Substitutions in a nanobody against a Calditrichota rhodanese domain-containing protein

The starting design was a 121-residue nanobody, modelled with its CDR loops around one stretch of a rhodanese domain-containing protein from Calditrichota. All structures and binding effects described here were computed, and none was measured. Numbering is sequential along each chain and follows no antibody scheme.

Target sequence: MQTRDVLTEKRLWELEEMVAEISPEELKRKMDEGEIFHLVEVSNQNDYNSGHLPGALFIPMSKLIDEANKRFQKFEQIVIYTVESNSSAGLFAVRKLQRDGFSNVMWLKEGKAGWKNAGYPLESEKIETETSDS

Starting nanobody: QVQLQESGGGLVQAGGSLRLSCTYSGQTSSIYAMGWFRQAPGKERETVATISRRGSSTQYADAVKGRFTISRDNAKDTVYLEMNSLKPEDTAVYYCASTLGFRGTREDWNWGQGTQVTVSS

Folding the sequences together gives this model.
């Protein structure tokens, strides 16, 4: 009973350790080289609008699998990132995609924060100002 | 706009080889990456292989890994697909394609008119 539970947990840890990671520097290199990949921010609309990695798509966690199946083929490169470095939400997102058959998913473990700390710029959505006084 | 012209298709026996070529012209400085797609009768168009702007990075569909090679010659504005160990399942119209960015929605690919590859058993 407990030996079986320990083996099950060990397999889960092994799967988590098999999640491919990518550094901000390597991601920048992929962009500069012209590589094909999908860059996905798993966050909320406000986080995305206030600044995101260049060319990133916004997909909230609740829609990740549905949107990925609509937009991506299973073999295509996908880079997942979140706002904070080393967020469990990022690992969870990668695992959800892997379980659904996406075979080429990488995790920018350092997140948006790590990208900024490496000195790379963000894109932002311009927030339209209402015409009325506030 | 980028214009794409495929050539090199034809009839080949199973186990054989074929090389496809794709010349591109027009606003080519905006091209981010190139690729080859294929569409068999009654099936949806699928990605076969892609190649980065500088040629250093490639991706292949699982069905063609180890058998097909994508390459490019930027001096000639040409992308190639070398197809070896061909199987009847590889029979399809093959399309050259270009894209403007890695953001990579399905709508971003610009295709040529296609070239038929037929692999007889």
């Amino acid at each position: 009973m407990q030996t079986r539970d320990v083996l099950t947990e060990k397999r889960l840890w092994e799967l988590e350790e098999m999640v491919a990671e990518i550094s901000p520097e390597e991601l920048k290199r992929k962009m500069d080289e012209g590589e094909i990949f999908h860059l996905v921010e798993v966050s909320n609309q406000n986080d995305y609008n206030s600044g995101h990695l260049p060319g990133a798509l916004f997909i909230p966690m609740s829609k990740l699998i549905d949107e990925a199946n609509k937009r991506f083929q299973k073999f295509e490169q996908i880079v997942i990132y979140t706002v904070e470095s080393n967020s469990s939400a990022g690992l969870f997102a990668v695992r959800k995609l892997q379980r659904d058959g996406f075979s080429n998913v990488m995790w920018l473990k350092e997140g948006k924060a790590g990208w900024k700390n490496a000195g790379y710029p963000l894109e932002s959505e311009k927030i339209e100002t209402e015409t009325s006084d506030s | 706009q980028v214009q794409l012209q495929e050539s090199g298709g034809g009839l080949v026996q199973a186990g054989g080889s074929l090389r496809l070529s794709c010349t591109y012209s027009g606003q080519t400085s905006s091209i981010y990456a190139m690729g080859w797609f294929r569409q068999a009768p009654g099936k949806e168009r699928e990605t076969v292989a892609t190649i980065s702007r500088r040629g250093s990075s490639t991706q292949y569909a699982d069905a063609v890994k180890g058998r097909f090679t994508i390459s490019r010659d930027n001096a000639k504005d040409t992308v190639y697909l070398e197809m070896n160990s061909l199987k009847p399942e590889d029979t399809a119209v093959y399309y050259c394609a270009s894209t403007l960015g890695f953001r990579g929605t399905r709508e971003d690919w610009n295709w040529g008119q296609g070239t038929q590859v037929t692999v007889s058993s």

CDR2 gathered around the target's Glu33, at a helix end, while CDR1 lay against the following loop, Gly34 to Ile36. From CDR3, Phe102 packed among the target's Met31, Phe37, Leu39, Pro54 and Gly55. The framework reached target residues Gln73 and Phe75. Each variant was compared with its parent, the best design up to that point.

1. Ser56 to Thr in CDR2, together with Arg103 to Asn in CDR3, gave stronger predicted binding. Ser56 had hydrogen-bonded to the target's Glu33 through both backbone and side chain, and Thr kept the side-chain bond. Arg103 had rested on the target's Gly55, whereas Asn hydrogen-bonded to His38 and packed against Leu57. The shorter amide may have fitted better there, but neither substitution was tested alone. Both were carried forward.

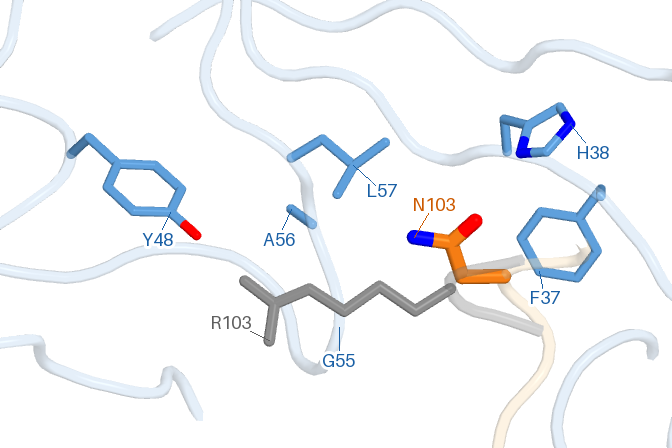
Arg103 to Asn near target Phe37, His38, Gly55 and Leu57, with the old side chain gray, the new one orange and target residues blue. Each close-up shows one of several predicted models, with close polar atoms joined by dashes; a bond that most other predictions lack is treated as absent in the text.

2. Ser52 to Gln in CDR2 was predicted to be very harmful. Serine had hydrogen-bonded to the backbone of the target's Glu33 and sat against Gly34. The variant could not be placed on the target with confidence, so its contacts are unknown. Glutamine can also form hydrogen bonds, which suggests that its length was the problem.

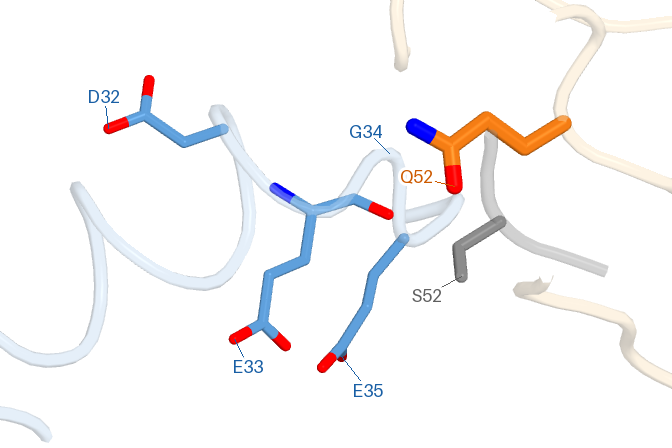
Ser52 to Gln beside target Asp32, Glu33, Gly34 and Glu35.

3. With Arg54 to His in CDR2, the design outperformed its parent in silico. This came despite losing a salt bridge to the target's Glu33, with histidine only grazing Asp32 and Glu33. Its neighbors gained, however: Arg53 hydrogen-bonded to the target's Asp32 backbone and packed on Gly34, and Ser52 met Glu35. An exposed salt bridge is often worth little, and the loop may have seated better without it. His54 was kept.

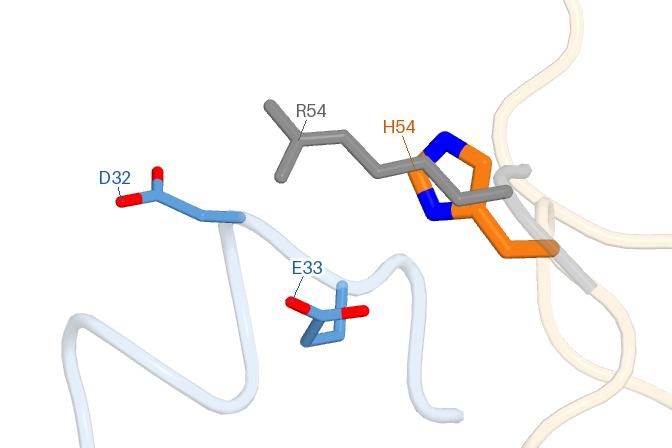
Arg54 to His next to target Asp32 and Glu33.

4. Tyr32 to Pro in CDR1 had a positive predicted effect. Tyrosine had covered the target's Gly34, Glu35 and Ile36 and hydrogen-bonded to the Glu35 backbone, while proline made no lasting contact. Elsewhere, Ala33 gained packing on the target's Gly34, Thr50 on Ile36 and Arg53 on Glu33, although Asn103 left Leu57. Removing the ring or stiffening CDR1 may have let these residues settle closer. This variant became the parent.

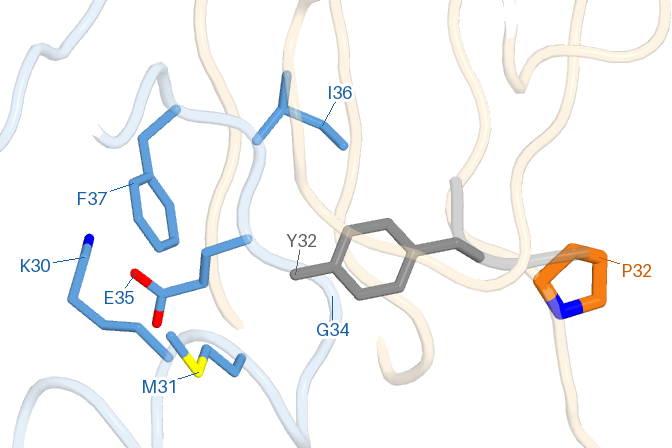
Tyr32 to Pro near target Gly34, Glu35, Ile36 and Phe37.

5. Ser52 to His in CDR2 made predicted binding much weaker. In this parent, the serine hydrogen-bonded to the target's Glu33 and packed against Glu33 and Glu35. No reliable pose emerged with histidine. As with glutamine, the likely explanation was a polar side chain too large for a closely fitted position.

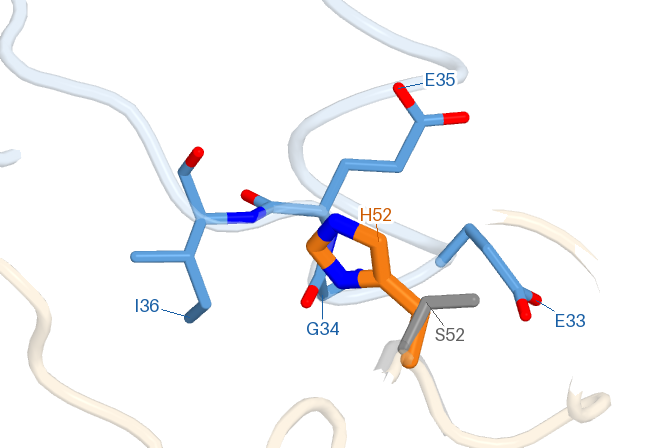
Ser52 to His, with the variant laid onto the parent's pose, by target Glu33, Gly34, Glu35 and Ile36.

6. Thr56 to His in CDR2 underperformed in silico. Histidine still touched the target's Glu33 but lacked the hydrogen bond that threonine had made. Both serine and threonine had supplied that bond, so a short hydroxyl side chain seemed better placed to meet the carboxylate than an imidazole ring. Thr56 stayed.

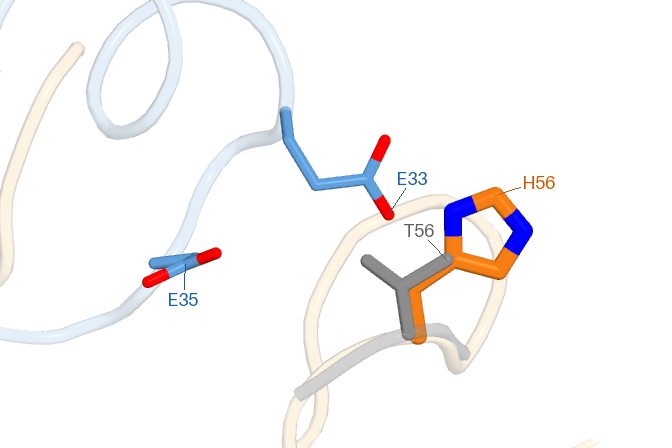
Thr56 to His alongside target Glu33 and Glu35.

7. Changing Arg53 to Leu in CDR2 produced what was expected to be a much weaker binder. Leucine preserved the main-chain hydrogen bond with the target's Glu33 and the packing on Glu33 and Gly34. It could not replace arginine's bond to the Asp32 backbone, and the binder's Ala33 also came off Gly34. Packing alone appeared insufficient at this acidic helix end, where a long, positively charged donor is a natural partner.

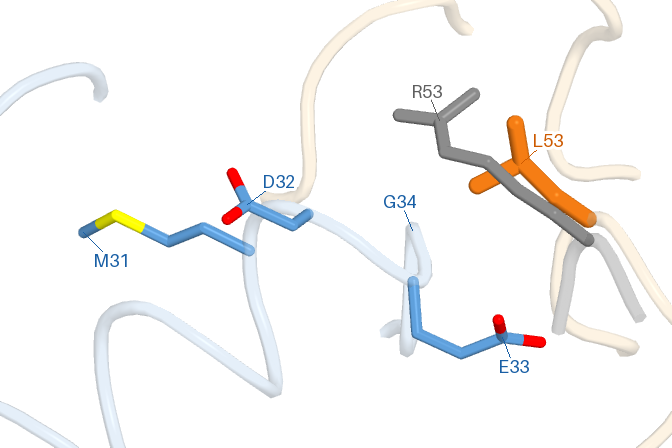
Arg53 to Leu near target Met31, Asp32, Glu33 and Gly34.

8. For Asn103 to Tyr in CDR3, the predicted effect was negative. By now the asparagine only brushed the target's Phe37 and Gly55, and tyrosine packed more fully on Phe37. Next door, however, the binder's Phe102 lost its main-chain hydrogen bond with Phe37. The ring probably shifted the loop, costing more in backbone pairing than it returned in packing.

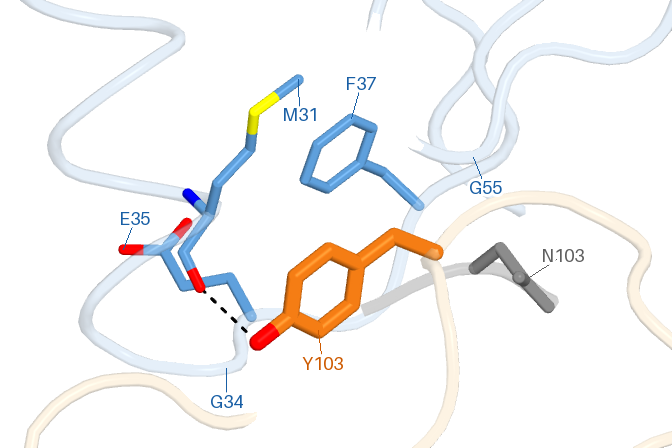
Asn103 to Tyr near target Met31, Phe37 and Gly55.

9. Arg106 to His in CDR3 was predicted to be helpful. Arginine had no persistent target contact in the parent, histidine only skimmed the target's Glu76, and Phe102 lost its packing on Pro54. These contacts did not explain the gain. Arg106 had been near the target's Arg71 in the starting design, so relief of charge repulsion was possible, though speculative. His106 was carried forward.

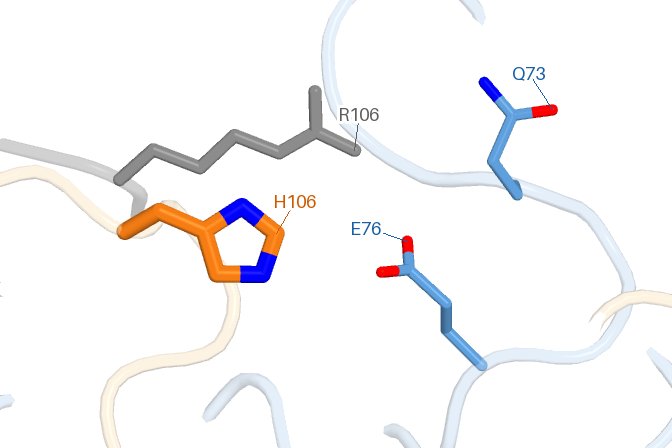
Arg106 to His near target Gln73 and Glu76.

10. Gln59 to Met in CDR2, combined with Thr105 to Tyr in CDR3, underperformed badly in silico. Gln59 had hydrogen-bonded to the backbone of the target's Ile36, whereas methionine lay against Phe75 and Glu76. Thr105 had packed on the target's Leu57, but tyrosine made only glancing contact with His38 and Gly55. Either loss could have mattered, and the pair did not reveal which. Neither substitution was kept.

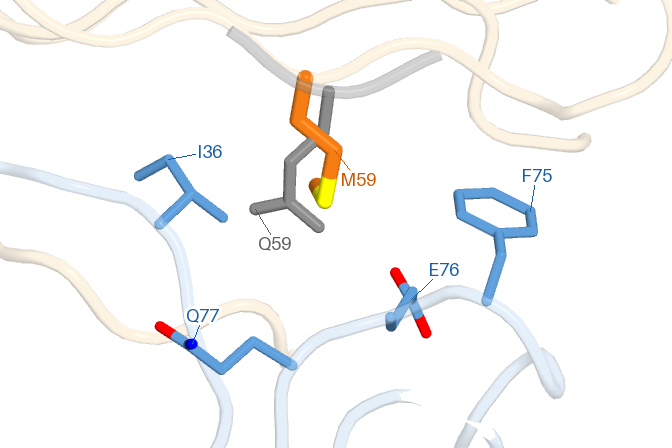
Gln59 to Met among target Ile36, Phe75, Glu76 and Gln77.

11. Ser52 to His, now in the parent carrying His106, gave far weaker predicted binding. Serine had still been bonded to the target's Glu33 and nestled against Glu33 and Glu35, and the variant again had no dependable pose. The change in CDR3 had apparently done nothing to make room in CDR2.

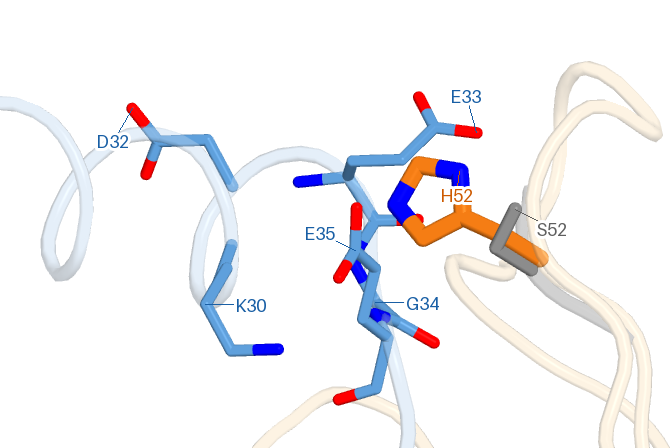
Ser52 to His, with the variant overlaid on the parent's pose, near target Asp32, Glu33, Gly34 and Glu35.

12. Gly104 to Phe in CDR3 was predicted to be harmless, with no clear gain. Glycine's main-chain hydrogen bond with the target's Phe37 gave way to packing on Ile36, Phe37, His38 and Glu76. Framework residue Thr47 gained a hydrogen bond to the target's Glu76 and Phe102 regained Pro54, while Thr105 left Leu57. The gains and losses seemed to cancel, and the parent retained Gly104.

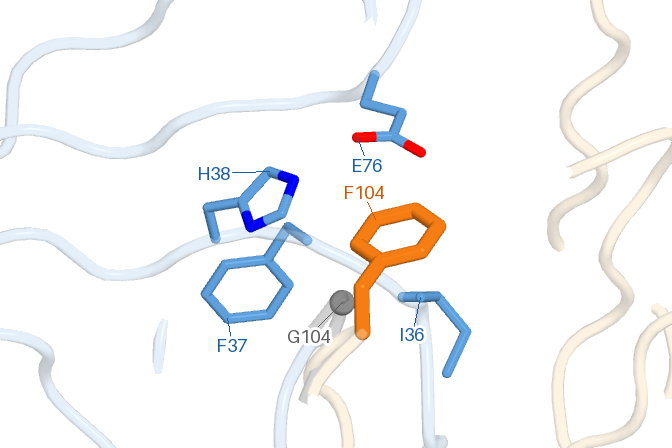
Gly104 to Phe against target Ile36, Phe37, His38 and Glu76.

13. Predicted binding was weaker with Gly104 to Pro in CDR3. Proline packed on the target's Ile36, Phe37 and His38, and Phe102 regained Pro54, but the main-chain bond from position 104 to Phe37 disappeared. Thr105 also lost the target's Leu57, and the Arg53 backbone lost a bond to Glu33. Proline restricts the backbone and has no amide hydrogen to donate, and it probably offered less compensation than phenylalanine had.

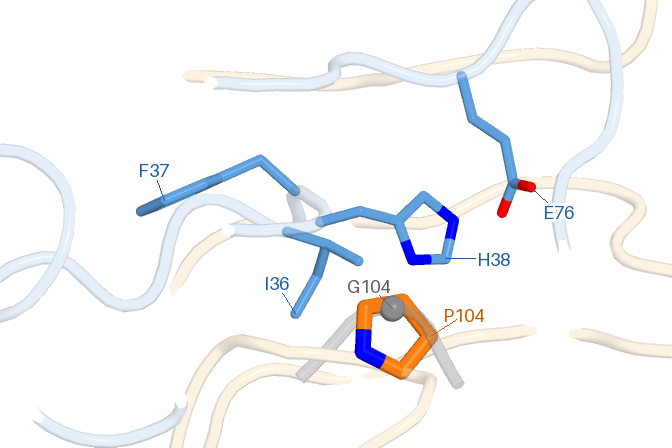
Gly104 to Pro against target Ile36, Phe37, His38 and Glu76.

14. Phe102 to Asp in CDR3 had a strongly negative predicted effect. Phenylalanine had packed on the target's Met31, Phe37, Leu39 and Gly55 and paired its backbone with Phe37, while aspartate scarcely reached Met31. Gly104, Thr105 and Arg53 lost contacts too. New ones, from His106 to the target's Ile36 and from Glu107 to His38 and Leu57, did not compensate. A short, charged side chain was presumably a poor match for this hydrophobic patch.

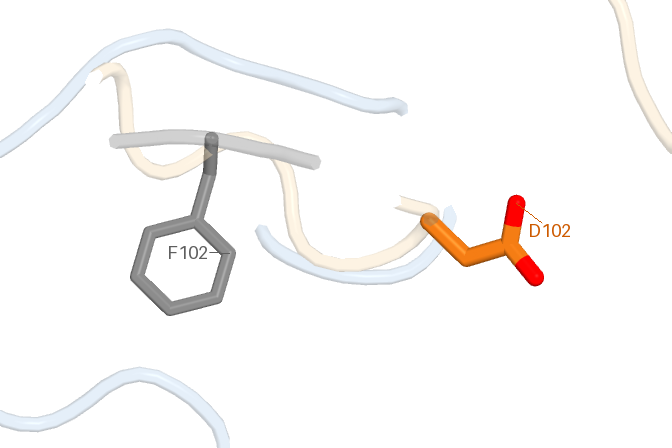
Phe102 to Asp, with the parent laid onto the variant's pose and no target residue near enough to draw.

15. The CDR3 variant Phe102 to Leu was expected to be a far weaker binder. Leucine touched only the target's Pro54, giving up phenylalanine's packing and its main-chain bond with Phe37. Asn103 gained contacts with the target's Phe37 and Gly55, and Thr56 packed on Glu33, but Ala33 lost Gly34 and Arg53 lost a bond to Glu33. Hydrophobicity alone seemed inadequate, pointing to the size and flat shape of the aromatic ring.

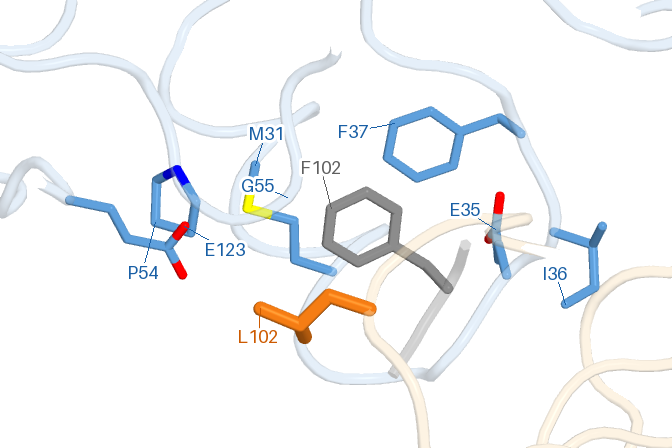
Phe102 to Leu near target Met31, Phe37, Pro54 and Gly55.

16. Ala33 to Leu in CDR1, paired with Thr56 to His in CDR2, was predicted to be highly harmful. The binder's Ala33 had sat against the target's Gly34 and Thr56 had bonded to Glu33, but the variant yielded no trustworthy pose. His56 alone had done less damage in an earlier parent, so crowding by leucine plausibly contributed, although it was never tested separately.

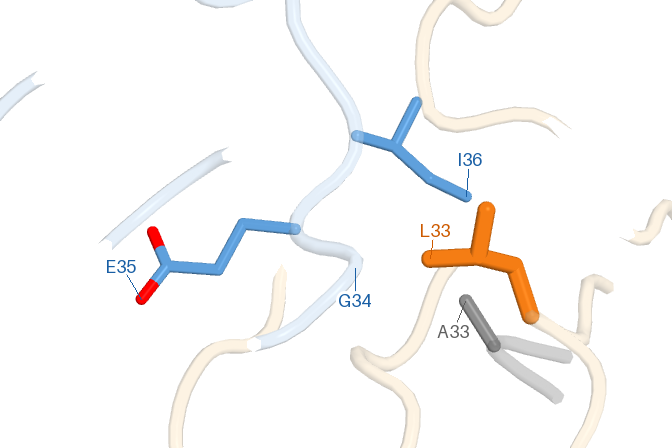
Ala33 to Leu beside target Gly34, Glu35 and Ile36.

17. Arg53 to Gln in CDR2 fell far below the parent in silico. Glutamine kept only the packing on the target's Gly34, losing arginine's hydrogen bonds with Asp32 and Glu33, and Ser52 let go of Glu33 as well. Ala33 shifted from the target's Gly34 to Ile36, and Phe102 regained Pro54. Since neither leucine nor this polar replacement sufficed, arginine's reach and charge probably mattered.

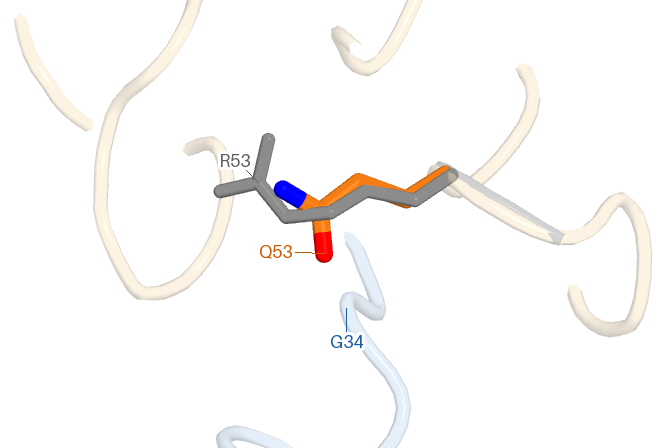
Arg53 to Gln next to target Gly34.

The best design overall was variant 9, which carried Tyr32 to Pro, Arg54 to His, Ser56 to Thr, Arg103 to Asn and Arg106 to His. It had a confidently modelled interface and much stronger predicted binding than the starting design.

Final nanobody: QVQLQESGGGLVQAGGSLRLSCTYSGQTSSIPAMGWFRQAPGKERETVATISRHGTSTQYADAVKGRFTISRDNAKDTVYLEMNSLKPEDTAVYYCASTLGFNGTHEDWNWGQGTQVTVSS

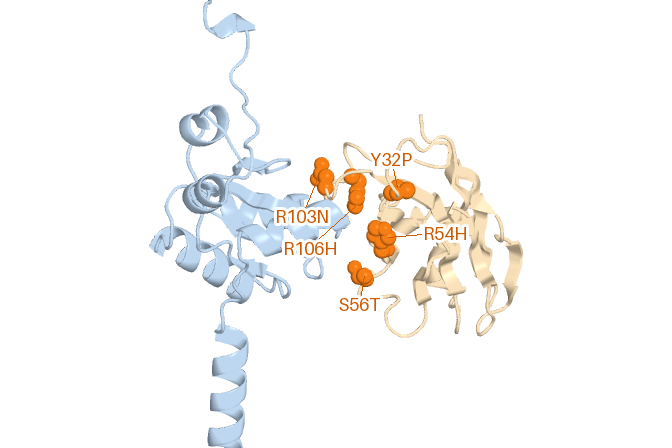
The whole final complex, with the target pale blue, the binder pale orange and side chains that differ from the start shown as orange spheres.

The predictions favored two anchors on this target. One was a CDR2 hydrogen-bond network around the target's Asp32 and Glu33, with a small serine at binder position 52, arginine at 53, histidine over arginine at 54 and a short hydroxyl side chain at 56. The other was Phe102 on the target's Met31, Phe37 and Leu39, supported by main-chain pairing of Phe102 and Gly104 with Phe37. Proline was preferred to tyrosine at binder position 32, and histidine to arginine at 106. Ala33, Gln59 and Thr105 looked worth retaining, though they were changed only in paired substitutions.

The predictions argued against larger side chains at 52, leucine or glutamine at 53, histidine at 56, aspartate or leucine at 102, tyrosine at 103 and proline at 104. Extra packing brought no predicted gain when it displaced a main-chain hydrogen bond with the target's Phe37.